The target is a GAF domain-containing protein from Peptostreptococcus: MFDIKIFDGLSTEEKYASMVMAIRGLVDTDDSVVSKLANASALINAIVGRMNWCGFYLDNGKQLELGPFQGMPACTKINYESGVCGKSFSIKKTLRVDNVHNFEGHIACDAASNSELVIPIIKDGVCKGVLDMDSAEFSRFGELEEKYIGECVKIIEAHVF

The starting binder is a nanobody, numbered sequentially along its chain: QVQLQESGGGLVQAGGSLRLSCAASGNSIRNYYVGWYRQAPGKERELVASIFAQGYPGYADSVKGRFTISRDNAKNTVYLQMNSLKPEDTAVYYCAAQEEGGDTIRIGREETYDYWGQGTQVTVSS

Modelled complex:
């Protein structure tokens, strides 16, 4: 049983470092991809906080498809190269968007979003999908979020795919 | 060090076309994310189109289907082909470039661009 209260009293960086350690325990298991990503999205959403969406889009061979997530219902399919998720997937780079309203082609599936972080999940040179995080705050995602959530994605790459 | 120079602006009738050029000098922009911005009188500057170093384009909803961004790395130039122009497209158009170093591209703030051009006026008459 996971208890978020074990992080009470930690600095932001300490919480994020603990998140990296905790996510390994959730994904280094015999569980299915769906179960691992469901728990990964839940952990990241709970510890990072101040996000209105946190979840995965996975490559199905034709486009990105909605995977496990936390938040309100979202688009079920995203064309390659479309929006922040599609572009991150296609260029295989993290996109850190301080204001989504200045990012052309932003997908309006989450009208409350003002900033977004998308990190591609790459295994053996092949992009498997993306982790997508949205916030109603502008510039919610800084260098600490990029660093530690990026470390979580590396663990997901190693143990889920 | 890179210098960006826009050209190709001018006066055109509604429904017409213009091709803007963003010519870079001093160094190659082949590894740069390049954006075209515009600023109408009394309005904030807005992103119109962008192109990643790998050639993936993106467009604001207001211009999608009408504008096409492209790059020619041999000429060190990024183009904005503007078709079916409307009076509301009247603005000064700027190009800006951000180096795609590392694993992260930062988007949404003008401060993330390393270089800006001086702008070119586009005026669309009704």
């Amino acid at each position: 049983m996971f208890d978020i209260k074990i992080f009470d009293g930690l600095s932001t960086e300490e919480k994020y470092a603990s998140m990296v350690m905790a996510i390994r325990g959730l994904v280094d298991t015999d569980d299915s991809v769906v179960s691992k990503l469901a728990n990964a999205s839940a952990l990241i959403n709970a510890i990072v906080g101040r996000m209105n969406w946190c979840g995965f889009y996975l490559d199905n061979g034709k486009q990105l498809e909605l995977g496990p997530f936390q938040g309100m219902p979202a688009c079920t399919k995203i064309n390659y190269e479309s929006g922040v998720c599609g572009k991150s997937f296609s260029i295989k780079k993290t996109l850190r968007v301080d204001n989504v309203h200045n990012f052309e082609g932003h997908i309006a599936c989450d009208a409350a979003s003002n900033s977004e972080l998308v990190i591609p999940i790459i295994k053996d040179g092949v992009c498997k999908g993306v982790l997508d995080m949205d916030s109603a705050e502008f510039s919610r995602f800084g260098e600490l979020e990029e660093k530690y959530i990026g470390e979580c994605v590396k663990i997901i790459e190693a143990h889920v795919f | 060090q890179v210098q960006l120079q826009e050209s190709g602006g001018g006066l055109v009738q509604a429904g017409g076309s213009l091709r803007l050029s963003c010519a870079a000098s001093g160094n190659s922009i082949r590894n740069y994310y390049v954006g075209w911005y515009r600023q109408a009188p009394g309005k904030e500057r807005e992103l119109v189109a962008s192109i990643f170093a790998q050639g993936y384009p993106g467009y604001a909803d207001s211009v999608k289907g009408r504008f096409t961004i492209s790059r020619d790395n041999a000429k060190n130039t990024v183009y904005l082909q503007m078709n079916s122009l409307k009076p509301e497209d009247t603005a000064v158009y700027y190009c800006a470039a951000q180096e795609e170093g590392g694993d992260t591209i930062r988007i949404g703030r003008e401060e993330t661009y390393d270089y800006w051009g001086q702008g070119t006026q586009v005026t669309v008459s009704s």

Every structure and binding outcome here is a model's prediction, and none is measured in the lab.

Q: What happens when the binder goes from I to Y at position 107, in CDR3?

A: The mutation is predicted to be very harmful. I107 lies against target F103 while its backbone hydrogen bonds to target R96 and D98. With tyrosine, the model finds no reliable placement for the binder, perhaps because the bulky, polar-tipped ring fits this spot poorly.

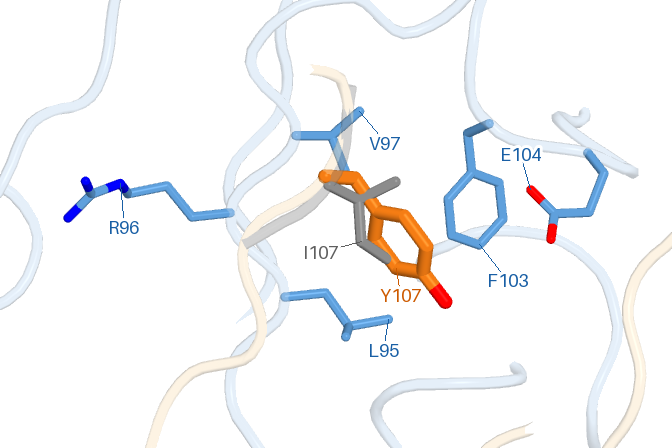
I to Y at binder position 107, with the old side chain gray, the new one orange, and target L95, R96, V97, F103 and E104 blue. Here and below, any dashes link polar atoms that lie close in one sampled model; the text counts only contacts that most of the models share.

Q: How about Y to F at position 59 in CDR2, with G to Y at position 108 in CDR3?

A: This binder is far less likely to bind, by the model. Both original residues hydrogen bond through their backbones, Y59 to target E104 and G105, and G108 to target N102. The variant has no dependable pose. Losing glycine's flexibility may matter, but either mutation could be responsible.

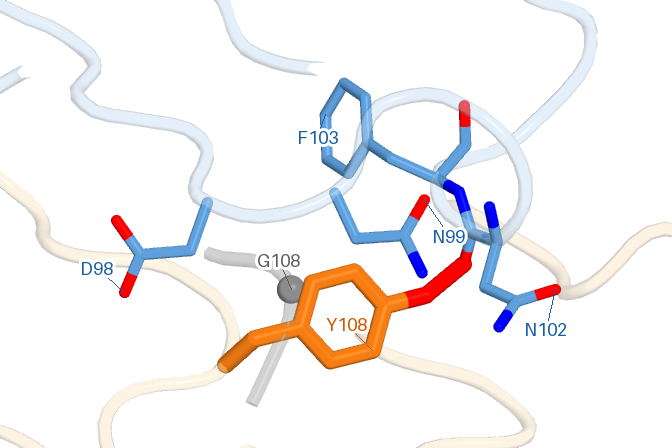
G to Y at binder position 108, near target D98, N99, N102 and F103.

Q: What does I to T at position 105 in CDR3 do?

A: It is predicted to destabilize the complex severely. Binder I105 rests on target K93 and L95, and pairs its backbone with target T94 and R96 like an added strand. Threonine leaves the docking uncertain, suggesting that this pairing needs support from a larger hydrophobic side chain.

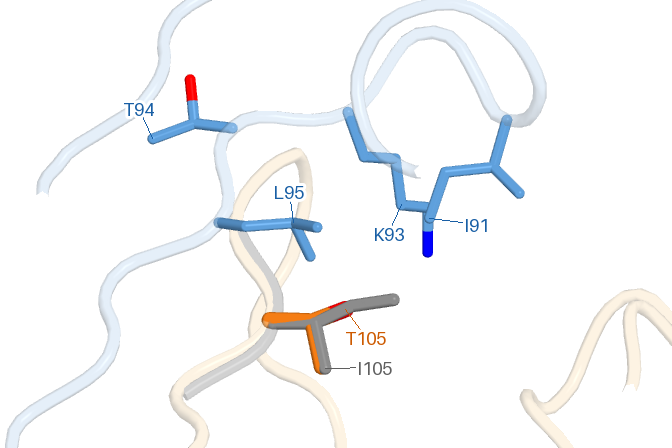
I to T at binder position 105, beside target I91, K93, T94 and L95.

Q: What if CDR3 takes D to Q at position 103 and I to Q at position 107?

A: The pair is predicted to be harmful. Both positions keep their backbone bonds, and Q107 touches target V97 as well as F103. Elsewhere, binder Y56 and R106 gain polar partners, but L47 and S50 let go of target E104, and binder R109 nears the like-charged target R96. Polar glutamine may suit the greasy patch at 107 poorly, though this step doesn't isolate it.

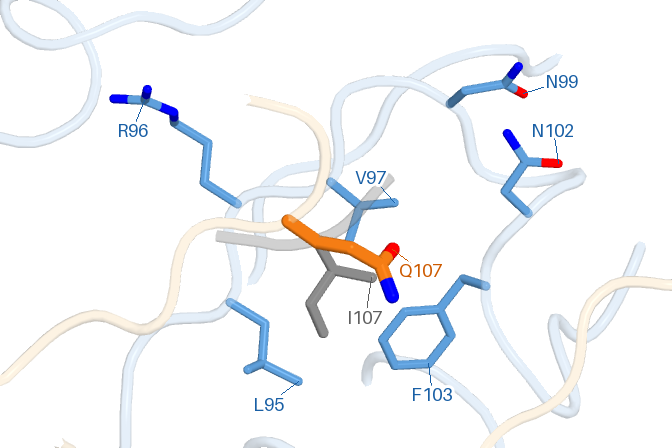
I to Q at binder position 107, with target residues including L95, V97 and F103.

Q: And I to D at position 105 with G to Q at position 108, also in CDR3?

A: By the model, binding becomes much less likely. No clear pose replaces the one in which I105 meets target L95 and G108 bonds to target N102. Putting a charge against leucine is a plausible cause, although the glutamine may contribute.

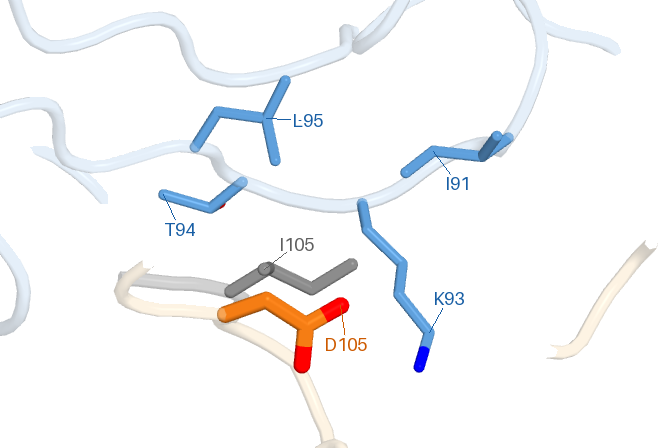
I to D at binder position 105, beside target I91, K93, T94 and L95.

Q: In CDR2, what comes of S to K at position 50 plus Q to M at position 54?

A: They are predicted to destabilize the complex greatly. Binder S50 hydrogen bonds to target E104, and Q54 leans on target I91. Lysine could in principle pair with that glutamate, yet the model cannot place this variant with confidence. There may be too little room for it.

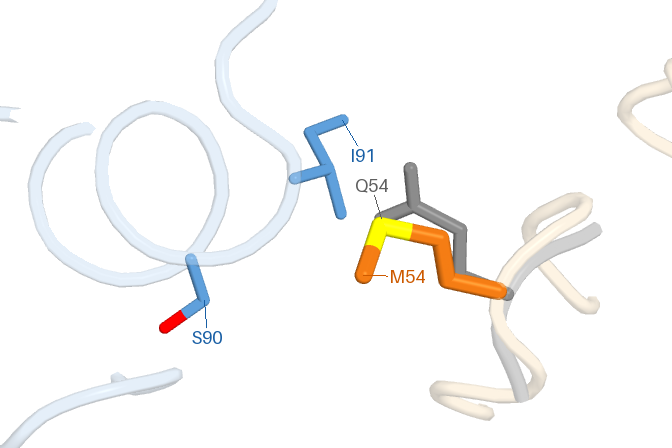
Q to M at binder position 54, next to target S90 and I91.

Q: How does CDR2 respond to F to E at position 52 and Y to H at position 59?

A: The combination is predicted to be very harmful. Binder F52 covers target K87, I91 and L95, while Y59 supplies backbone bonds. The variant has no settled pose. Glutamate would probably cover that largely hydrophobic surface badly, but its effect can't be separated from the histidine's.

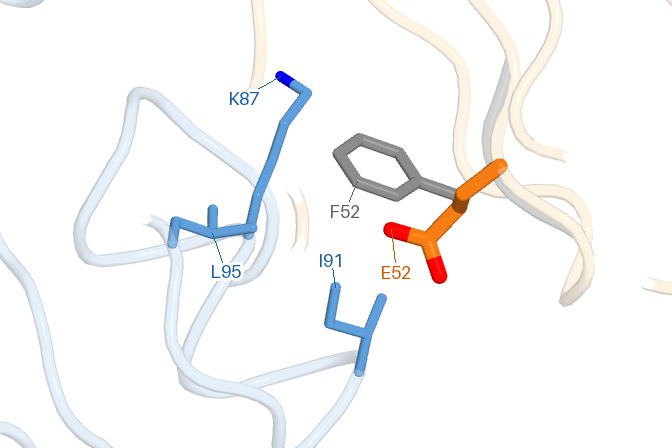
F to E at binder position 52, laid onto the earlier design's pose, with target K87, I91 and L95.

Q: What about Q to Y at position 54 and Y to N at position 59, in the same loop?

A: The model makes this variant far less likely to bind. Before, these positions touch target I91, E104 and G105. Afterward, the placement is too uncertain for contacts to explain the loss.

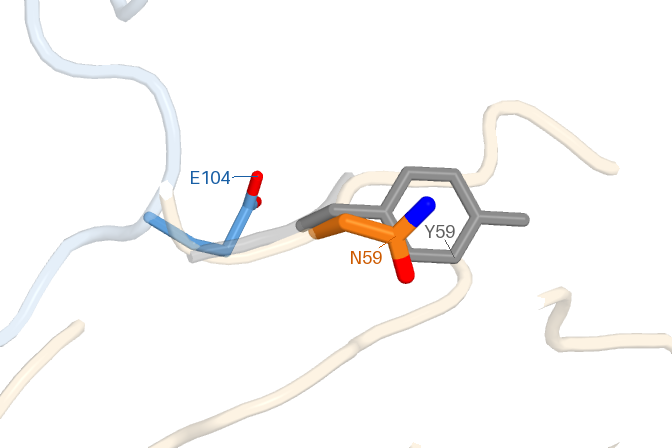
Y to N at binder position 59, laid onto the earlier design's pose, with target E104.

Q: What does Q to V at position 54 do alone?

A: It is predicted to be harmless, with no real gain, so the starting design remains the current lead. The shorter valine only grazes target I91. Binder Y56 gains a hydrogen bond to target E81, while L47 leaves target E104. Close packing at 54 seems dispensable.

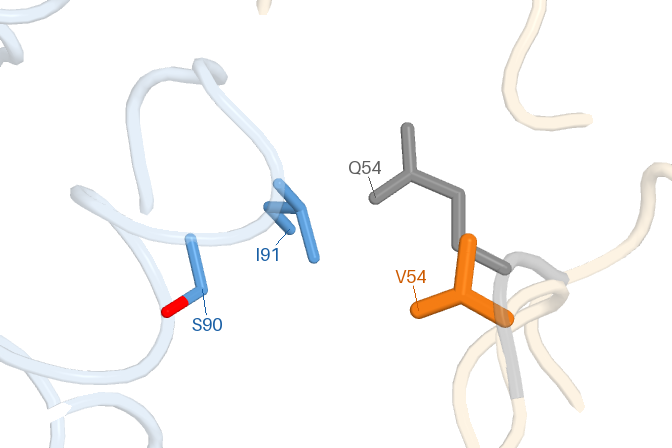
Q to V at binder position 54, next to target S90 and I91.

Q: Back in CDR3, how does I to F at position 107 fare?

A: It is predicted to destabilize the complex. Phenylalanine keeps the backbone bonds and touches target L95 and V97 in addition to F103, so the contacts don't explain the drop. Together with the tyrosine result, it suggests that an aromatic ring is an awkward shape here.

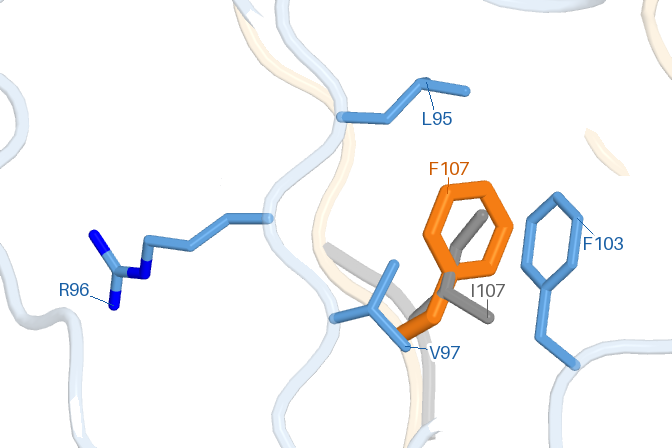
I to F at binder position 107, among target L95, R96, V97 and F103.

Q: What follows from T to Y at position 104 in CDR3?

A: The binder is about as likely to bind as before, by the model, and the mutation is dropped. Tyrosine stays against target T94 but gives up threonine's hydrogen bond to target E146. New salt bridges, from binder E100 to target K93 and binder R106 to target D98, may compensate.

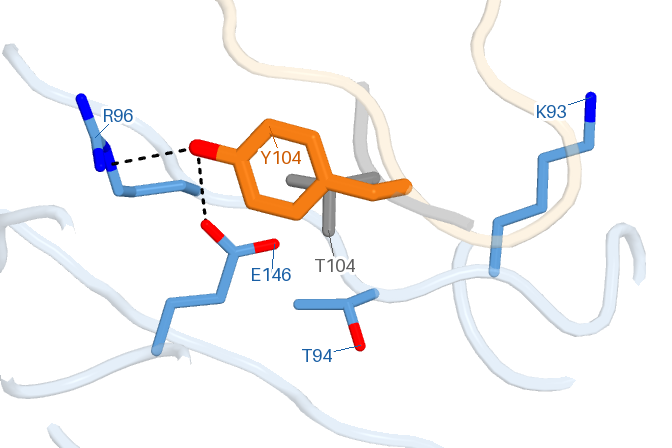
T to Y at binder position 104, with target K93, T94, R96 and E146.

Q: What happens with R to S at position 30, in CDR1?

A: The mutation is predicted to be helpful, and this variant becomes the current lead. Neither residue makes lasting contact with the target, and binder L47 loses its touch on target E104. The contacts offer no explanation for the gain.

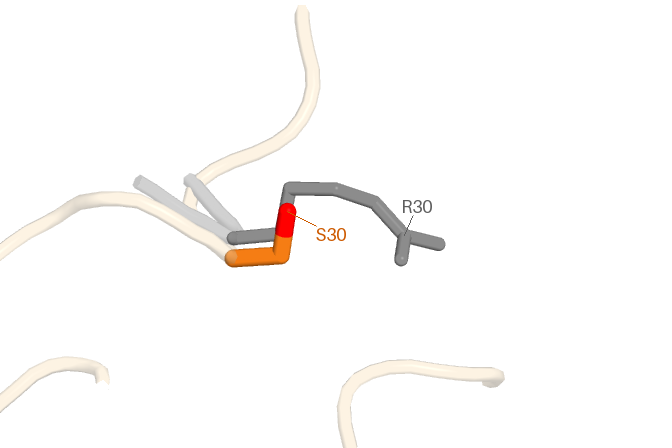
R to S at binder position 30, with no target residue close enough to draw.

Q: With S30 in place, what about Y to A at position 33, also in CDR1?

A: This is predicted to be very harmful. Binder Y33 only brushes target F103, yet alanine leaves the model without a trustworthy pose. The ring may support the neighboring binding loops.

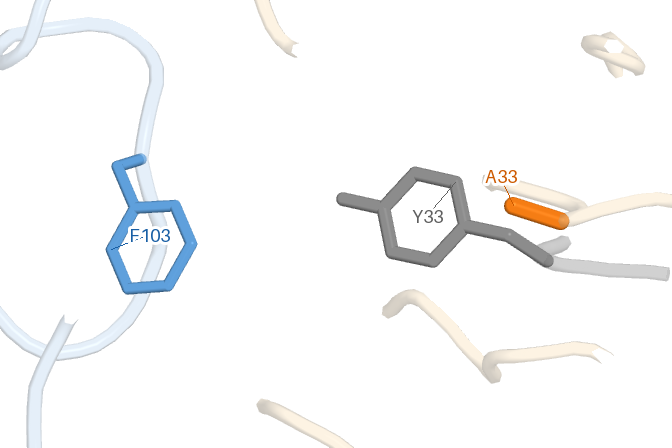
Y to A at binder position 33, near target F103.

Q: How about Y to L at position 56 in CDR2, with R to G at position 109 in CDR3?

A: Together they are predicted to stabilize the complex, and both join the current lead. Leucine keeps tyrosine's contacts with target E81 and I91 and trades target S90 for K87, whose long carbon chain may suit it. Glycine gives up arginine's salt bridge to target D98 and hydrogen bond to target S139. Meanwhile, binder E100 gains a salt bridge to target K93, and E111 approaches the like-charged target D98. Neither mutation can be credited alone.

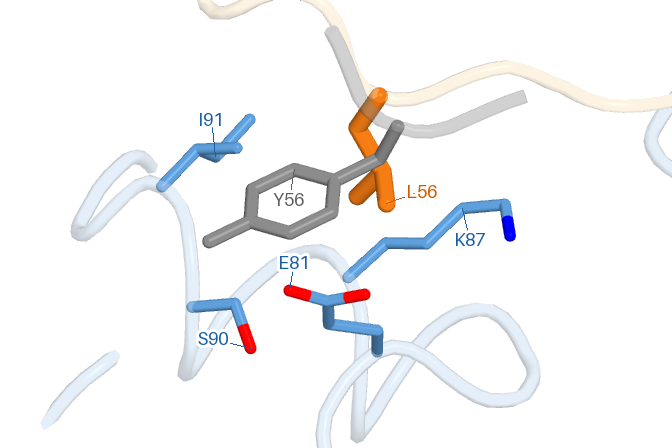
Y to L at binder position 56, among target E81, K87, S90 and I91.

Q: What does G to W at position 101 in CDR3 do?

A: It is predicted to make little difference and isn't kept. Neither glycine nor tryptophan steadily touches the target, so the added ring apparently has nothing to grip.

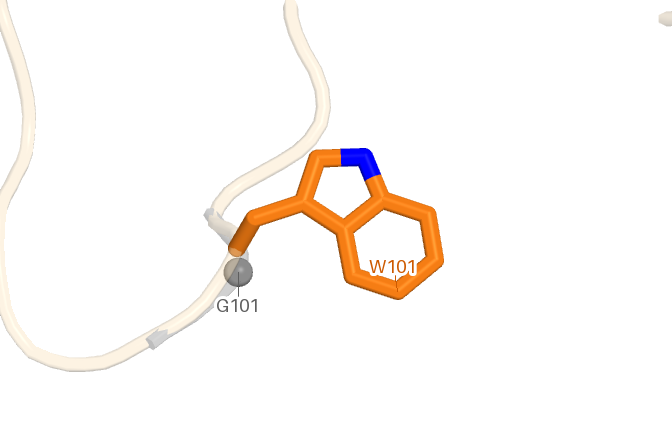
G to W at binder position 101, with no target residue near enough to show.

Q: What if CDR3 takes D to N at position 103 and I to L at position 107?

A: The binder is more likely to bind, by the model, and both mutations carry forward. N103 keeps the backbone bond to target T94. L107 keeps its own backbone bonds and adds target L95 to the V97 and F103 that isoleucine now touches. Binder Y33, L47 and S50 also engage target E104. Leucine may fill the hydrophobic patch without a ring's bulk, though asparagine could share the credit.

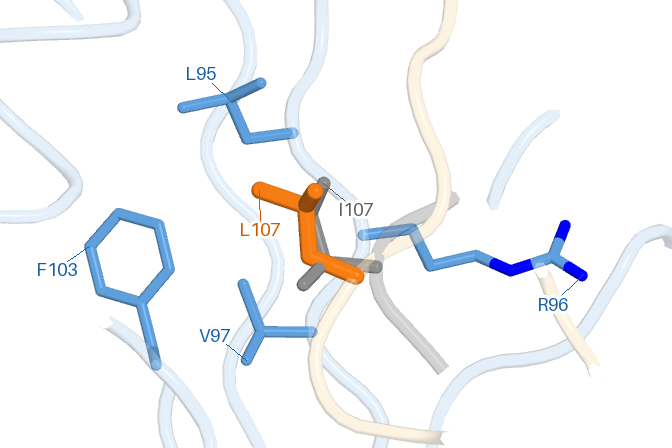
I to L at binder position 107, among target L95, R96, V97 and F103.

Q: In CDR2, what comes of Q to Y at position 54 with G to W at position 58?

A: The pair is predicted to destabilize the complex strongly. Tyrosine still meets target I91. Where glycine hardly reaches the target, tryptophan presses on its K87, F103 and E104 and hydrogen bonds to the F103 backbone. But binder Y33, L47 and S50 all lose target E104, suggesting that the large ring crowds out better interactions.

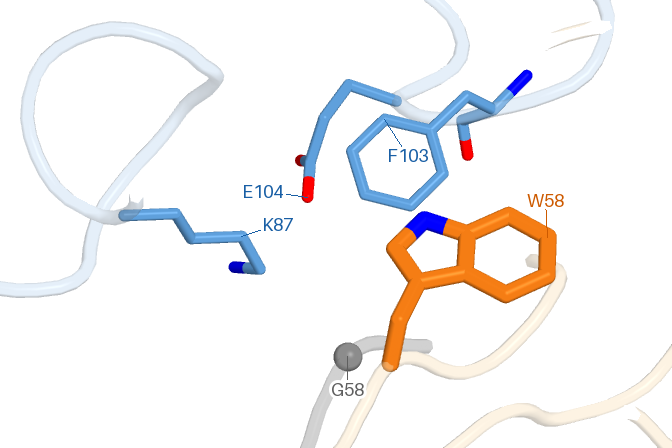
G to W at binder position 58, with target K87, F103 and E104.

Q: How does S to G at position 50 in CDR2 fare?

A: It is predicted to be very harmful. Removing serine's side chain removes its hydrogen bond to target E104. Binder Y33 and L47 lose that glutamate too, and F52 slips off target K87. The small hydroxyl appears to organize its surroundings.

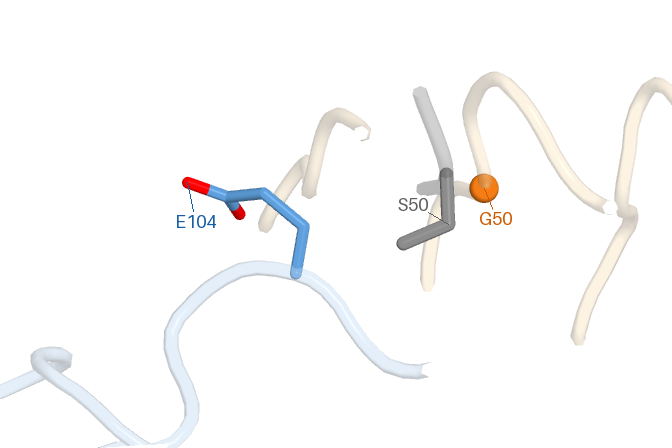
S to G at binder position 50, near target E104.

The best design overall carries R to S at position 30, Y to L at 56, D to N at 103, I to L at 107 and R to G at 109. By the model, it is far more likely to bind than the start, with a confidently predicted interface.

Its sequence is: QVQLQESGGGLVQAGGSLRLSCAASGNSISNYYVGWYRQAPGKERELVASIFAQGLPGYADSVKGRFTISRDNAKNTVYLQMNSLKPEDTAVYYCAAQEEGGNTIRLGGEETYDYWGQGTQVTVSS

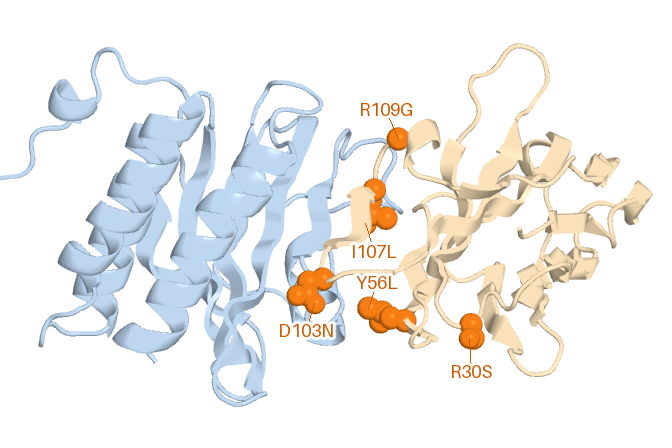
The final complex, with the target pale blue, the binder pale orange and the side chains that differ from the start as orange spheres.

For this target, the predictions favor a CDR3 that pairs its backbone with target T94, R96 and D98, supported by aliphatic side chains: isoleucine at binder position 105 and leucine at 107. Nearby, binder E100 and R106 offer opposite charges to target K93 and D98. In CDR2, they favor hydrophobic F52 and L56 over target K87 and I91. Target E104 is best met by the hydroxyls of binder S50 and Y33.

The predictions argue against polar residues at binder position 105, aromatic rings at 107, and trimming the side chains at 33 or 50. Charges at 50 or 52, tyrosine at 54, glutamine at 107, bulk at 58 or 108, and replacing Y59 also look risky, though that evidence comes only from paired mutations.